The target is nucleoside 2-deoxyribosyltransferase from the Patescibacteria group.

Target sequence: MRVYFFRPEINQEKNRPVYQNIAKKLEAAGLMVITKEEDDSIFGMEEREIARIQASGESVLNYVDGIVMETTADNPEIGYLLAHAVLQKKPTLCLYQKGSLIKKTLGRLGQKIPDFIKVMPYQEEELEKTIAEYVQLFGMDPELSEVPNIKFTLRISKKISHFLHWKINNTKKTKADFLRELIEEIIKKDEKYQKYLIQRKKN

Starting minibinder sequence: MEKTVTLDVDKSEESSIGDFFVFIIKFALEKGETFFLEDRGERKEEDALVFYAKLVSESGEKYVLELRRKI

Predicted complex (target, then binder):
């Protein structure tokens, strides 16, 4: 599981111990921590992968499973990360030290925030417990999640496109819904894959 | 086909990037779908500051969300 860790004030020495502690505890929980440095370089991801993503014009956020942020009152990137998390239904942990403008921002929604977004105070003594609860949002096995939060791009032939349009015509299903359902049925019937999953659970 | 959804706000309101993120979040919650953010930014128009986000839904539908703040 990969998590993007946003550190809004990396230039401030007072925050360095907090950011280091959060990252250490995330890694101790088995998460791969991905960070963006001051010069916009990405740490925690292979350089070839970063180059490929940048060449495509896509956000690195499309290639992480969750988001963790230390929140401050006045960083607009927090808002973008929250919007991305809701758009893609990504498990998100927001840690705050003092005040909670993040709570004020979310209160403006006028409705309950999604359960996959957790807003918790940064408390060093509770941090391991908080991170353990966050990890539970990825389910029993995050790699087996049915949540469609991974972007995949496929060029299809006109033949395939014609069939998909015909098949979903007069239904409430999208092309994506149909394809997901078809692949899920294949997964269920693949005996080798099902045996592999059983062996994986024993680890 | 790209669909544009615009929210106009008065210059008397606190015009912040936070209002735009609340708008995006409300849109996503109302639709209930997964979306991918392809692009975001801001532009000045003669009488407004505009924040925009280009979204693609899991079904392939494209949206441009805009928040226009009169200045």
């Amino acid at each position: 599981m990969r998590v993007y860790f946003f550190r809004p004030e990396i230039n401030q020495e007072k925050n360095r111990p907090v950011y280091q502690n959060i990252a250490k505890k995330l890694e101790a929980a088995g998460l791969m921590v991905i960070t963006k440095e001051e010069d916009d370089s990405i740490f925690g991801m292979e350089e070839r992968e970063i180059a490929r993503i940048q060449a495509s014009g896509e956000s690195v956020l499309n290639y992480v499973d969750g988001i963790v942020m230390e929140t401050t009152a006045d960083n607009p990137e927090i808002g973008y990360l929250l919007a991305h998390a809701v758009l893609q239904k990504k498990p998100t942990l927001c840690l705050y030290q003092k005040g909670s403008l993040i709570k004020k921002t979310l209160g403006r929604l006028g409705q309950k925030i999604p359960d996959f977004i957790k807003v918790m105070p940064y408390q060093e003594e509770e941090l391991e417990k908080t991170i353990a609860e966050y990890v539970q949002l990825f389910g029993m096995d995050p790699e087996l999640s049915e949540v469609p939060n991974i972007k995949f791009t496929l060029r299809i032939s006109k033949k395939i496109s014609h069939f998909l349009h015909w098949k979903i015509n007069n239904t409430k299903k999208t092309k994506a819904d149909f394809l997901r359902e078809l692949i899920e049925e294949i997964i269920k019937k693949d005996e080798k894959y099902q045996k592999y999953l059983i062996q994986r659970k024993k680890n | 086909m790209e669909k544009t959804v615009t929210l106009d706000v008065d210059k008397s309101e606190e015009s912040s990037i936070g209002d735009f993120f609340v708008f995006i979040i409300k849109f996503a919650l109302e639709k209930g779908e997964t979306f991918f953010l392809e692009d975001r930014g801001e532009r000045k128009e003669e009488d407004a500051l505009v924040f925009y986000a280009k979204l693609v839904s899991e079904s392939g539908e494209k949206y441009v969300l805009e928040l226009r703040r009169k200045i």

All structures and binding outcomes here are computed, and none has been measured.

The first mutant carries Lys26Phe and Leu55Ile, and is predicted to bind far more weakly than the starting design, our initial reference. In the reference, Lys26 on the binder's helix lies against target Leu109, while Leu55 on the third strand meets target Leu87. The mutant cannot be placed reliably on the target. A rigid ring may fit poorly where a flexible lysine lay, or isoleucine's branch may disturb the strand, but the two effects cannot be separated.

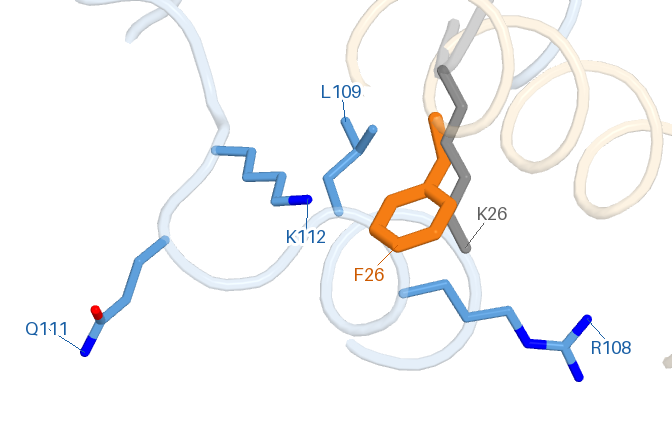
Lys26Phe near target Arg108, Leu109, Gln111 and Lys112, with the old side chain gray, the new one orange and target residues blue. These views use one predicted model apiece and draw its polar contacts as dashes; the text goes by what most predictions agree on, which may be fewer bonds.

Ile25Thr with Arg40Lys comes out far behind in the prediction. The binder's helical Ile25 fills a hydrophobic patch formed by target Leu82, Ala83, Val86 and Leu109. The smaller, more polar threonine keeps only Val86 and Leu109. On the second strand, Lys40 still touches target Tyr80 but lacks the arginine's salt bridge to target Glu77. Binder Phe21 also moves off Tyr80, and binder Gly32 loses its backbone hydrogen bond to target Lys89. Poorer filling of the patch is a plausible cause, though not an isolated one.

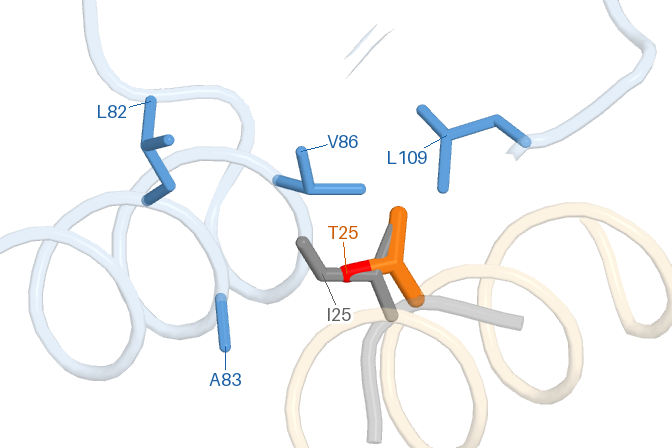
Ile25Thr beside target Leu82, Ala83, Val86 and Leu109.

The pair Phe35Leu and Phe36Leu, both on the second strand, is predicted to be harmful. Binder Phe35 rests against target Leu87 and shares a backbone-to-backbone hydrogen bond with it, and binder Phe36 leans on target Gln88. The leucines only graze these residues, and the hydrogen bond disappears. Leucine has the same backbone groups as phenylalanine, so the side chains probably help hold the strand in position to make that bond.

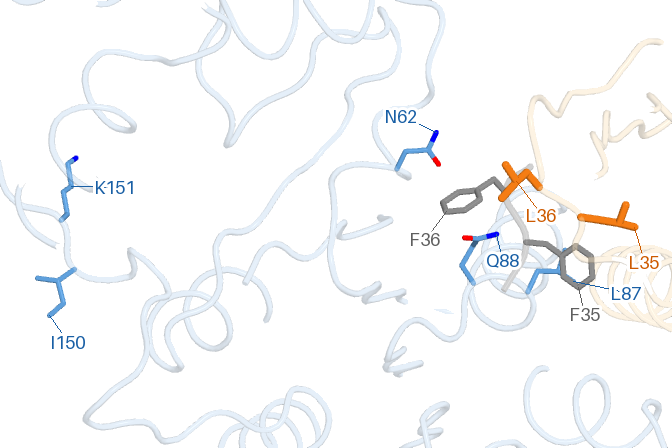
Phe35Leu and Phe36Leu with target Leu87, Gln88 and nearby residues.

Phe21Leu and Ala28Val together are predicted to weaken binding greatly. Both sit on the binder's helix, where Phe21 covers target Gly79 and Tyr80 and Ala28 meets target Leu87. No dependable model of the complex emerges. Glycine leaves room on a helix surface for a broad ring, which leucine may fill less well, while valine adds bulk and favors helices less than alanine does.

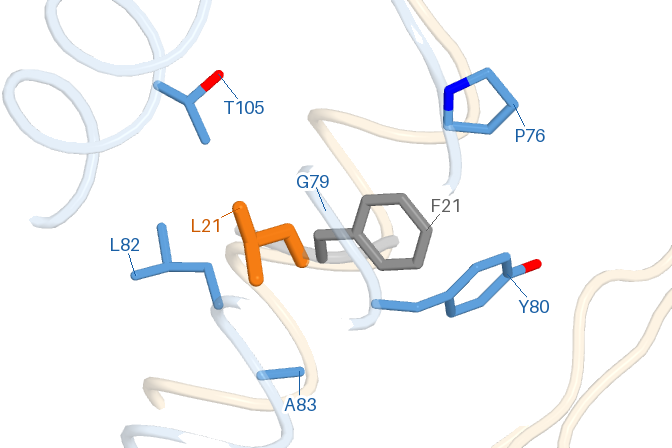
Phe21Leu among target Gly79, Tyr80, Ala83 and their neighbors.

Combining Leu29His with Leu37Tyr is predicted to be very harmful. Leu29 of the binder's helix nestles among target Val86, Gln111 and Pro114, whereas Leu37 on the second strand only brushes target Gln88. The mutant's position on the target is uncertain. A polar histidine in that largely hydrophobic niche is the more obvious suspect, but the tyrosine may contribute.

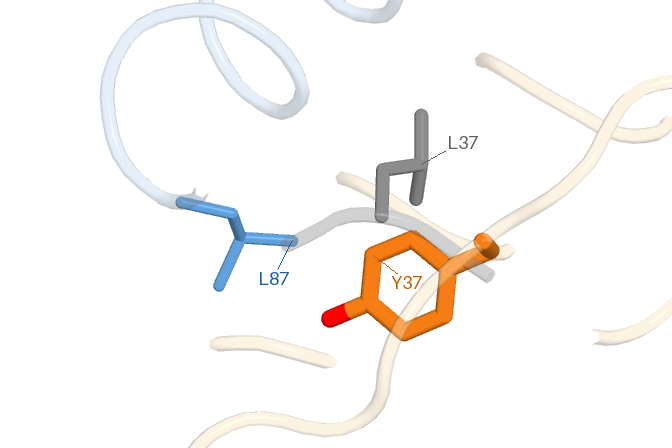
Leu37Tyr near target Leu87.

With Gly18Glu and Phe21Leu, the binder is predicted to bind more weakly. Its helical Gly18 hardly reaches target Arg108, whereas Glu18 forms a salt bridge with it and a hydrogen bond to target Thr105. Leu21 still covers target Gly79 and Tyr80, but binder Ile24 loses touch with target Ala83. New polar contacts do not guarantee a gain, perhaps because they must displace water. Leu21 is also compatible with a defined complex here, which suggests that Ala28Val contributed to the earlier, larger loss.

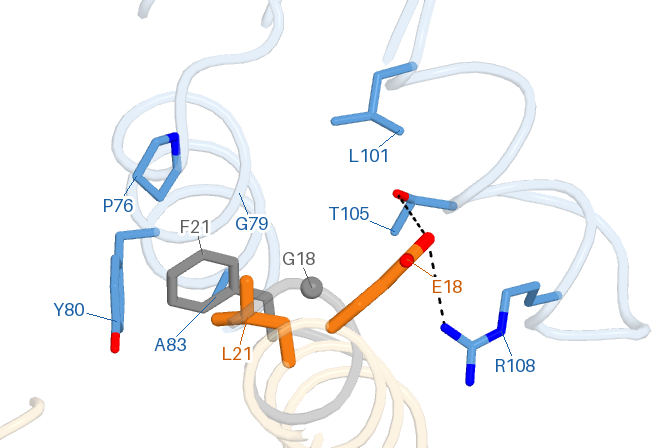
Gly18Glu and Phe21Leu with target Gly79, Tyr80, Thr105 and Arg108 among the surrounding residues.

The mutant bearing Asp19Glu and Leu55Phe falls well behind in the prediction. On the binder's helix, Glu19 preserves the aspartate's salt bridge to target Arg108. Phe55, however, loses the leucine's hold on target Leu87, and the whole binder shifts: its Phe20 takes over target Tyr80 as its Phe21 moves to target Thr105. The larger ring at position 55 may be forcing this rearrangement, although the longer acid could play a part.

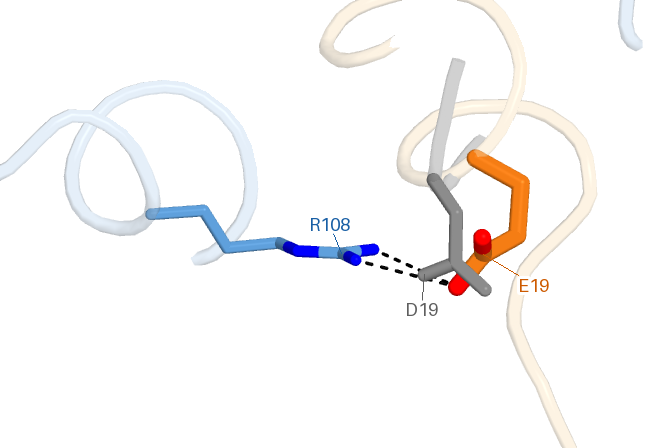
Asp19Glu beside target Arg108.

Val22Gly with Phe36Tyr is predicted to be harmless, leaving binding about the same. Val22 on the binder's helix lies against target Arg108, and the glycine gives this up for a faint touch on target Leu109. Tyr36 meets target Gln88 just as phenylalanine does. Unless the effects cancel, the valine contact matters little and position 36 has room for a hydroxyl. With no gain, the starting design remains the reference.

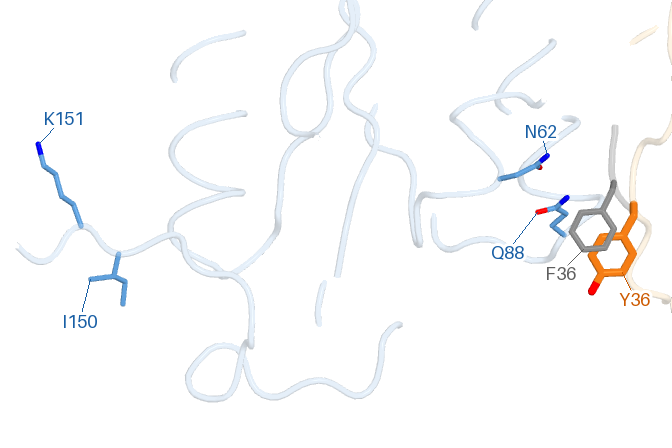
Phe36Tyr with target Asn62, Gln88, Ile150 and Lys151.

For Ala28Leu with Glu58Asn, the prediction is much weaker binding. Binder Ala28 faces target Leu87, while Glu58, in a binder loop, only skims target Pro148 and Arg180. The mutant has no well-defined placement. Both larger residues tried at position 28 accompany large losses, which suggests a tight space, though neither is tested alone.

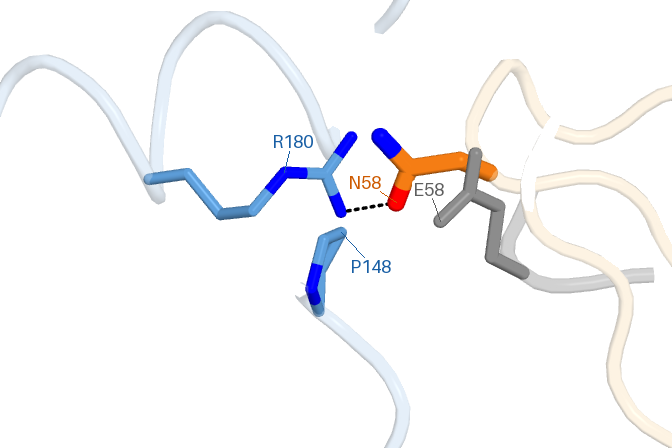
Glu58Asn near target Pro148 and Arg180.

Phe21Tyr plus Glu58Ile also comes out far behind in the prediction. Tyrosine adds a hydroxyl to the binder ring that covers target Gly79 and Tyr80, and isoleucine removes the loop's negative charge near target Arg180. Burying a hydroxyl without a partner is costly, but with no trustworthy structure that explanation remains a guess.

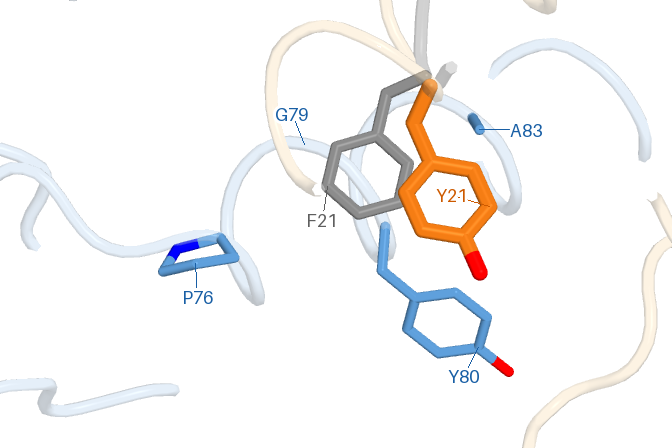
Phe21Tyr with target Pro76, Gly79, Tyr80 and Ala83.

At the same positions, Phe21Val and Glu58Gln are predicted to do great harm. The complex is again unresolved. Valine is probably too short to replace the ring over target Gly79 and Tyr80. Yet every mutant lacking binder Glu58 suffers badly, even with the similarly shaped glutamine, so its charge may matter more than its slight contacts imply.

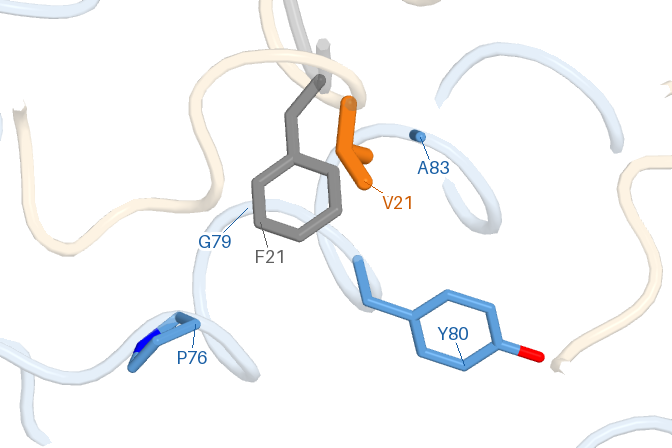
Phe21Val with target Pro76, Gly79, Tyr80 and Ala83.

The substitutions Ile25Leu and Phe36Ala give a mutant predicted to bind far more weakly. Leucine keeps the size and hydrophobicity of binder Ile25 but presents a different shape to target Leu82, Ala83, Val86 and Leu109. Alanine removes the ring next to target Gln88. No reliable arrangement is found. Together with the threonine result, this hints that the patch selects for isoleucine's shape, although Ala36 may share responsibility.

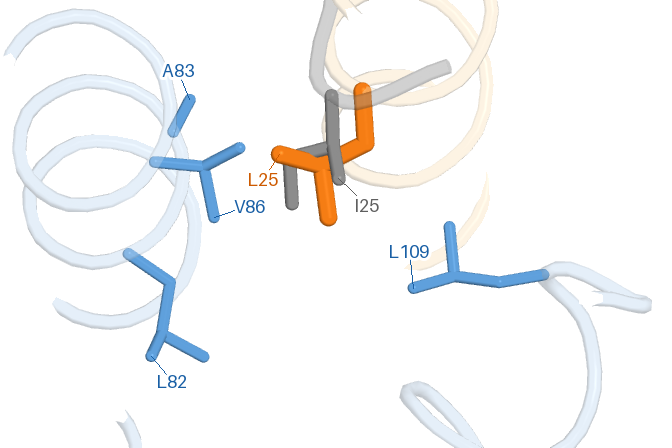
Ile25Leu beside target Leu82, Ala83, Val86 and Leu109.

Phe36Gln with Glu38Val, on the second strand, comes out ahead in the prediction. Binder Gln36 touches target Gln88 more lightly than phenylalanine does, and neither glutamate nor valine at position 38 makes a lasting target contact. The contacts therefore do not explain the gain. Valine favors strands and might steady this one. Position 36 evidently does not need a ring, which points toward positions 35 and 25 in the earlier losses involving it. This mutant becomes the reference.

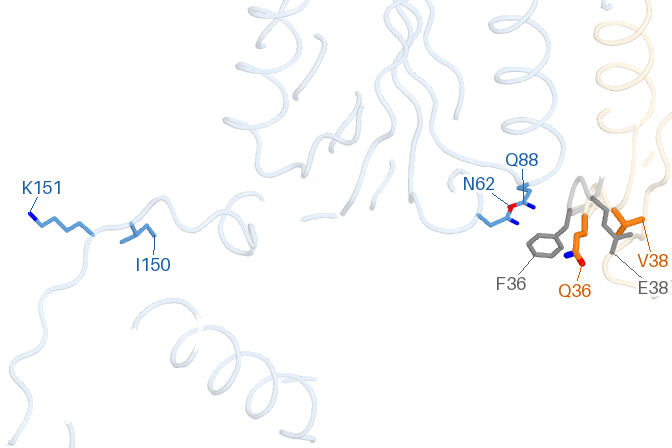
Phe36Gln and Glu38Val with target Asn62, Gln88, Ile150 and Lys151.

Adding Phe21Trp and Phe35Tyr makes little difference to predicted binding. Binder Trp21 retains target Gly79 and Tyr80 and extends to Ala83. Binder Tyr35 keeps both the side-chain contact and the backbone hydrogen bond with target Leu87. Both sites seem to accept these larger rings, consistent with a preference for a broad, mostly nonpolar face at position 21. Neither substitution is carried forward.

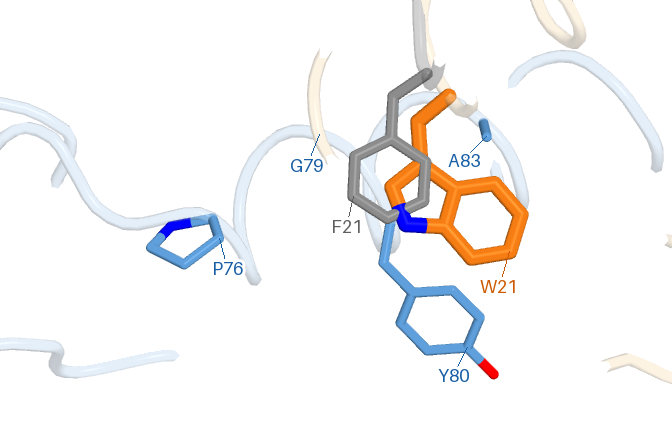
Phe21Trp with target Pro76, Gly79, Tyr80 and Ala83.

Arg40Leu and Glu42Ala, further along the second strand, are predicted to be helpful. In the current reference, binder Arg40 only lies against target Tyr80, without the starting design's salt bridge. Leu40 keeps Tyr80, adds target Ile50 and Gln54, and makes a backbone hydrogen bond to Gln54. Ala42 settles against target Arg48, where the glutamate has no steady contact. Binder Phe20 and Phe51 now reach target Ile50 too, and binder Phe35 gains a backbone hydrogen bond to target Gln88. Replacing these long charged side chains seemingly lets a hydrophobic cluster close around Ile50. The pair shares the credit and joins the reference.

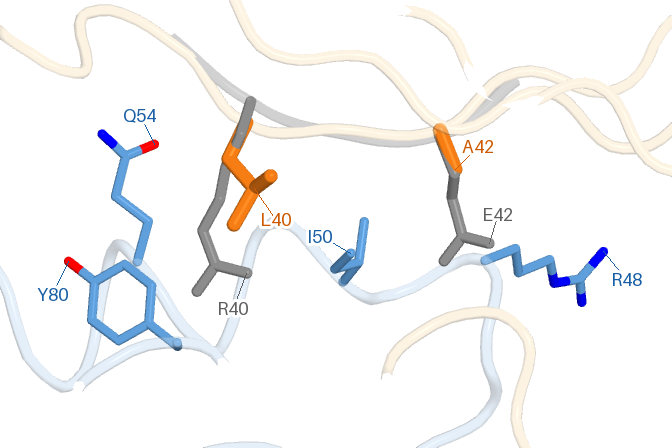
Arg40Leu and Glu42Ala with target Arg48, Ile50, Gln54 and Tyr80, the old binder overlaid on the new pose.

The mutant with Leu49Ala and Arg69Ile is predicted to bind more weakly. Leu49 on the binder's third strand brushes target Glu47 and Arg48, and Arg69 on the fourth forms a salt bridge with Glu47. Neither replacement keeps a steady contact. Binder Phe20 and Leu40 also pull away from target Ile50, and Leu40 no longer nestles against target Gln54. The salt bridge, the leucine or both may hold this edge of the binder close enough for the cluster to form.

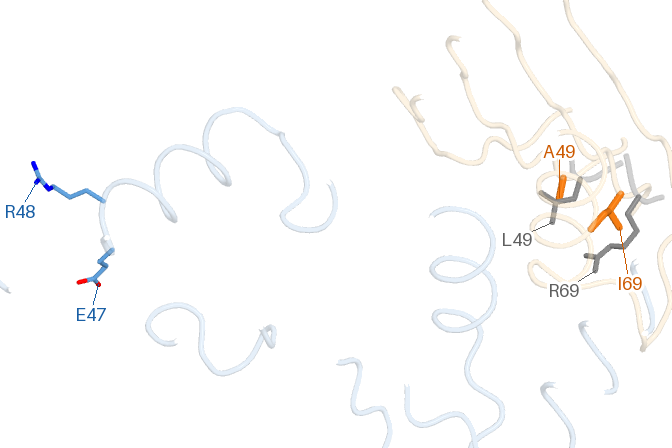
Leu49Ala and Arg69Ile near target Glu47 and Arg48.

The best design overall thus carries Phe36Gln, Glu38Val, Arg40Leu and Glu42Ala. It is predicted to bind far more tightly than the starting design, with a confidently modelled interface.

Final sequence: MEKTVTLDVDKSEESSIGDFFVFIIKFALEKGETFQLVDLGARKEEDALVFYAKLVSESGEKYVLELRRKI

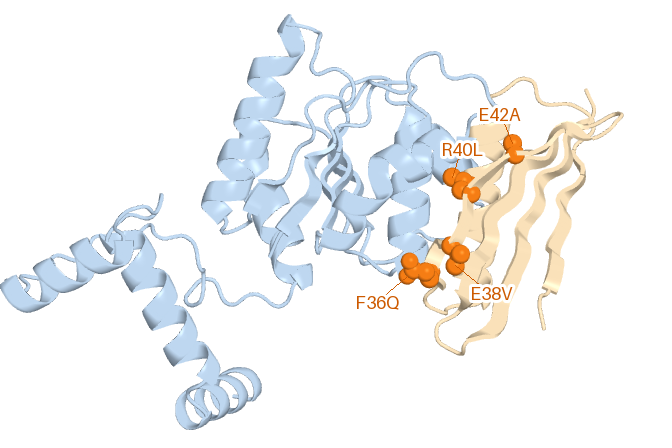
The final complex, with the target pale blue, the binder pale orange and side chains that differ from the start as orange spheres.

For this target, the predictions favor a closely fitted hydrophobic face on the binder's helix: phenylalanine or tryptophan at 21 over target Gly79 and Tyr80, isoleucine at 25 against target Leu82, Ala83, Val86 and Leu109, a small residue at 28, and leucine at 29 by target Val86 and Pro114. Target Leu87 appears best served by binder Leu55 and an aromatic residue at 35 that keeps its backbone hydrogen bond. Leucine at 40 with alanine at 42 extends the interface to target Ile50, Gln54 and Arg48, and the pairing of Gln36 with Val38 is also favored.

Around this core, the modelled binder matches the target's charges, with Glu14 and Asp19 at target Arg108 and Arg69 at target Glu47. Binder Lys26 and Glu58 are worth retaining, while positions 22 and 36 look more forgiving. Since all substitutions come in pairs, these individual preferences are inferences. The predictions argue against shrinking the hydrophobic anchors or making them more polar, crowding target Leu87, and counting on an extra salt bridge to make up for a poorer fit.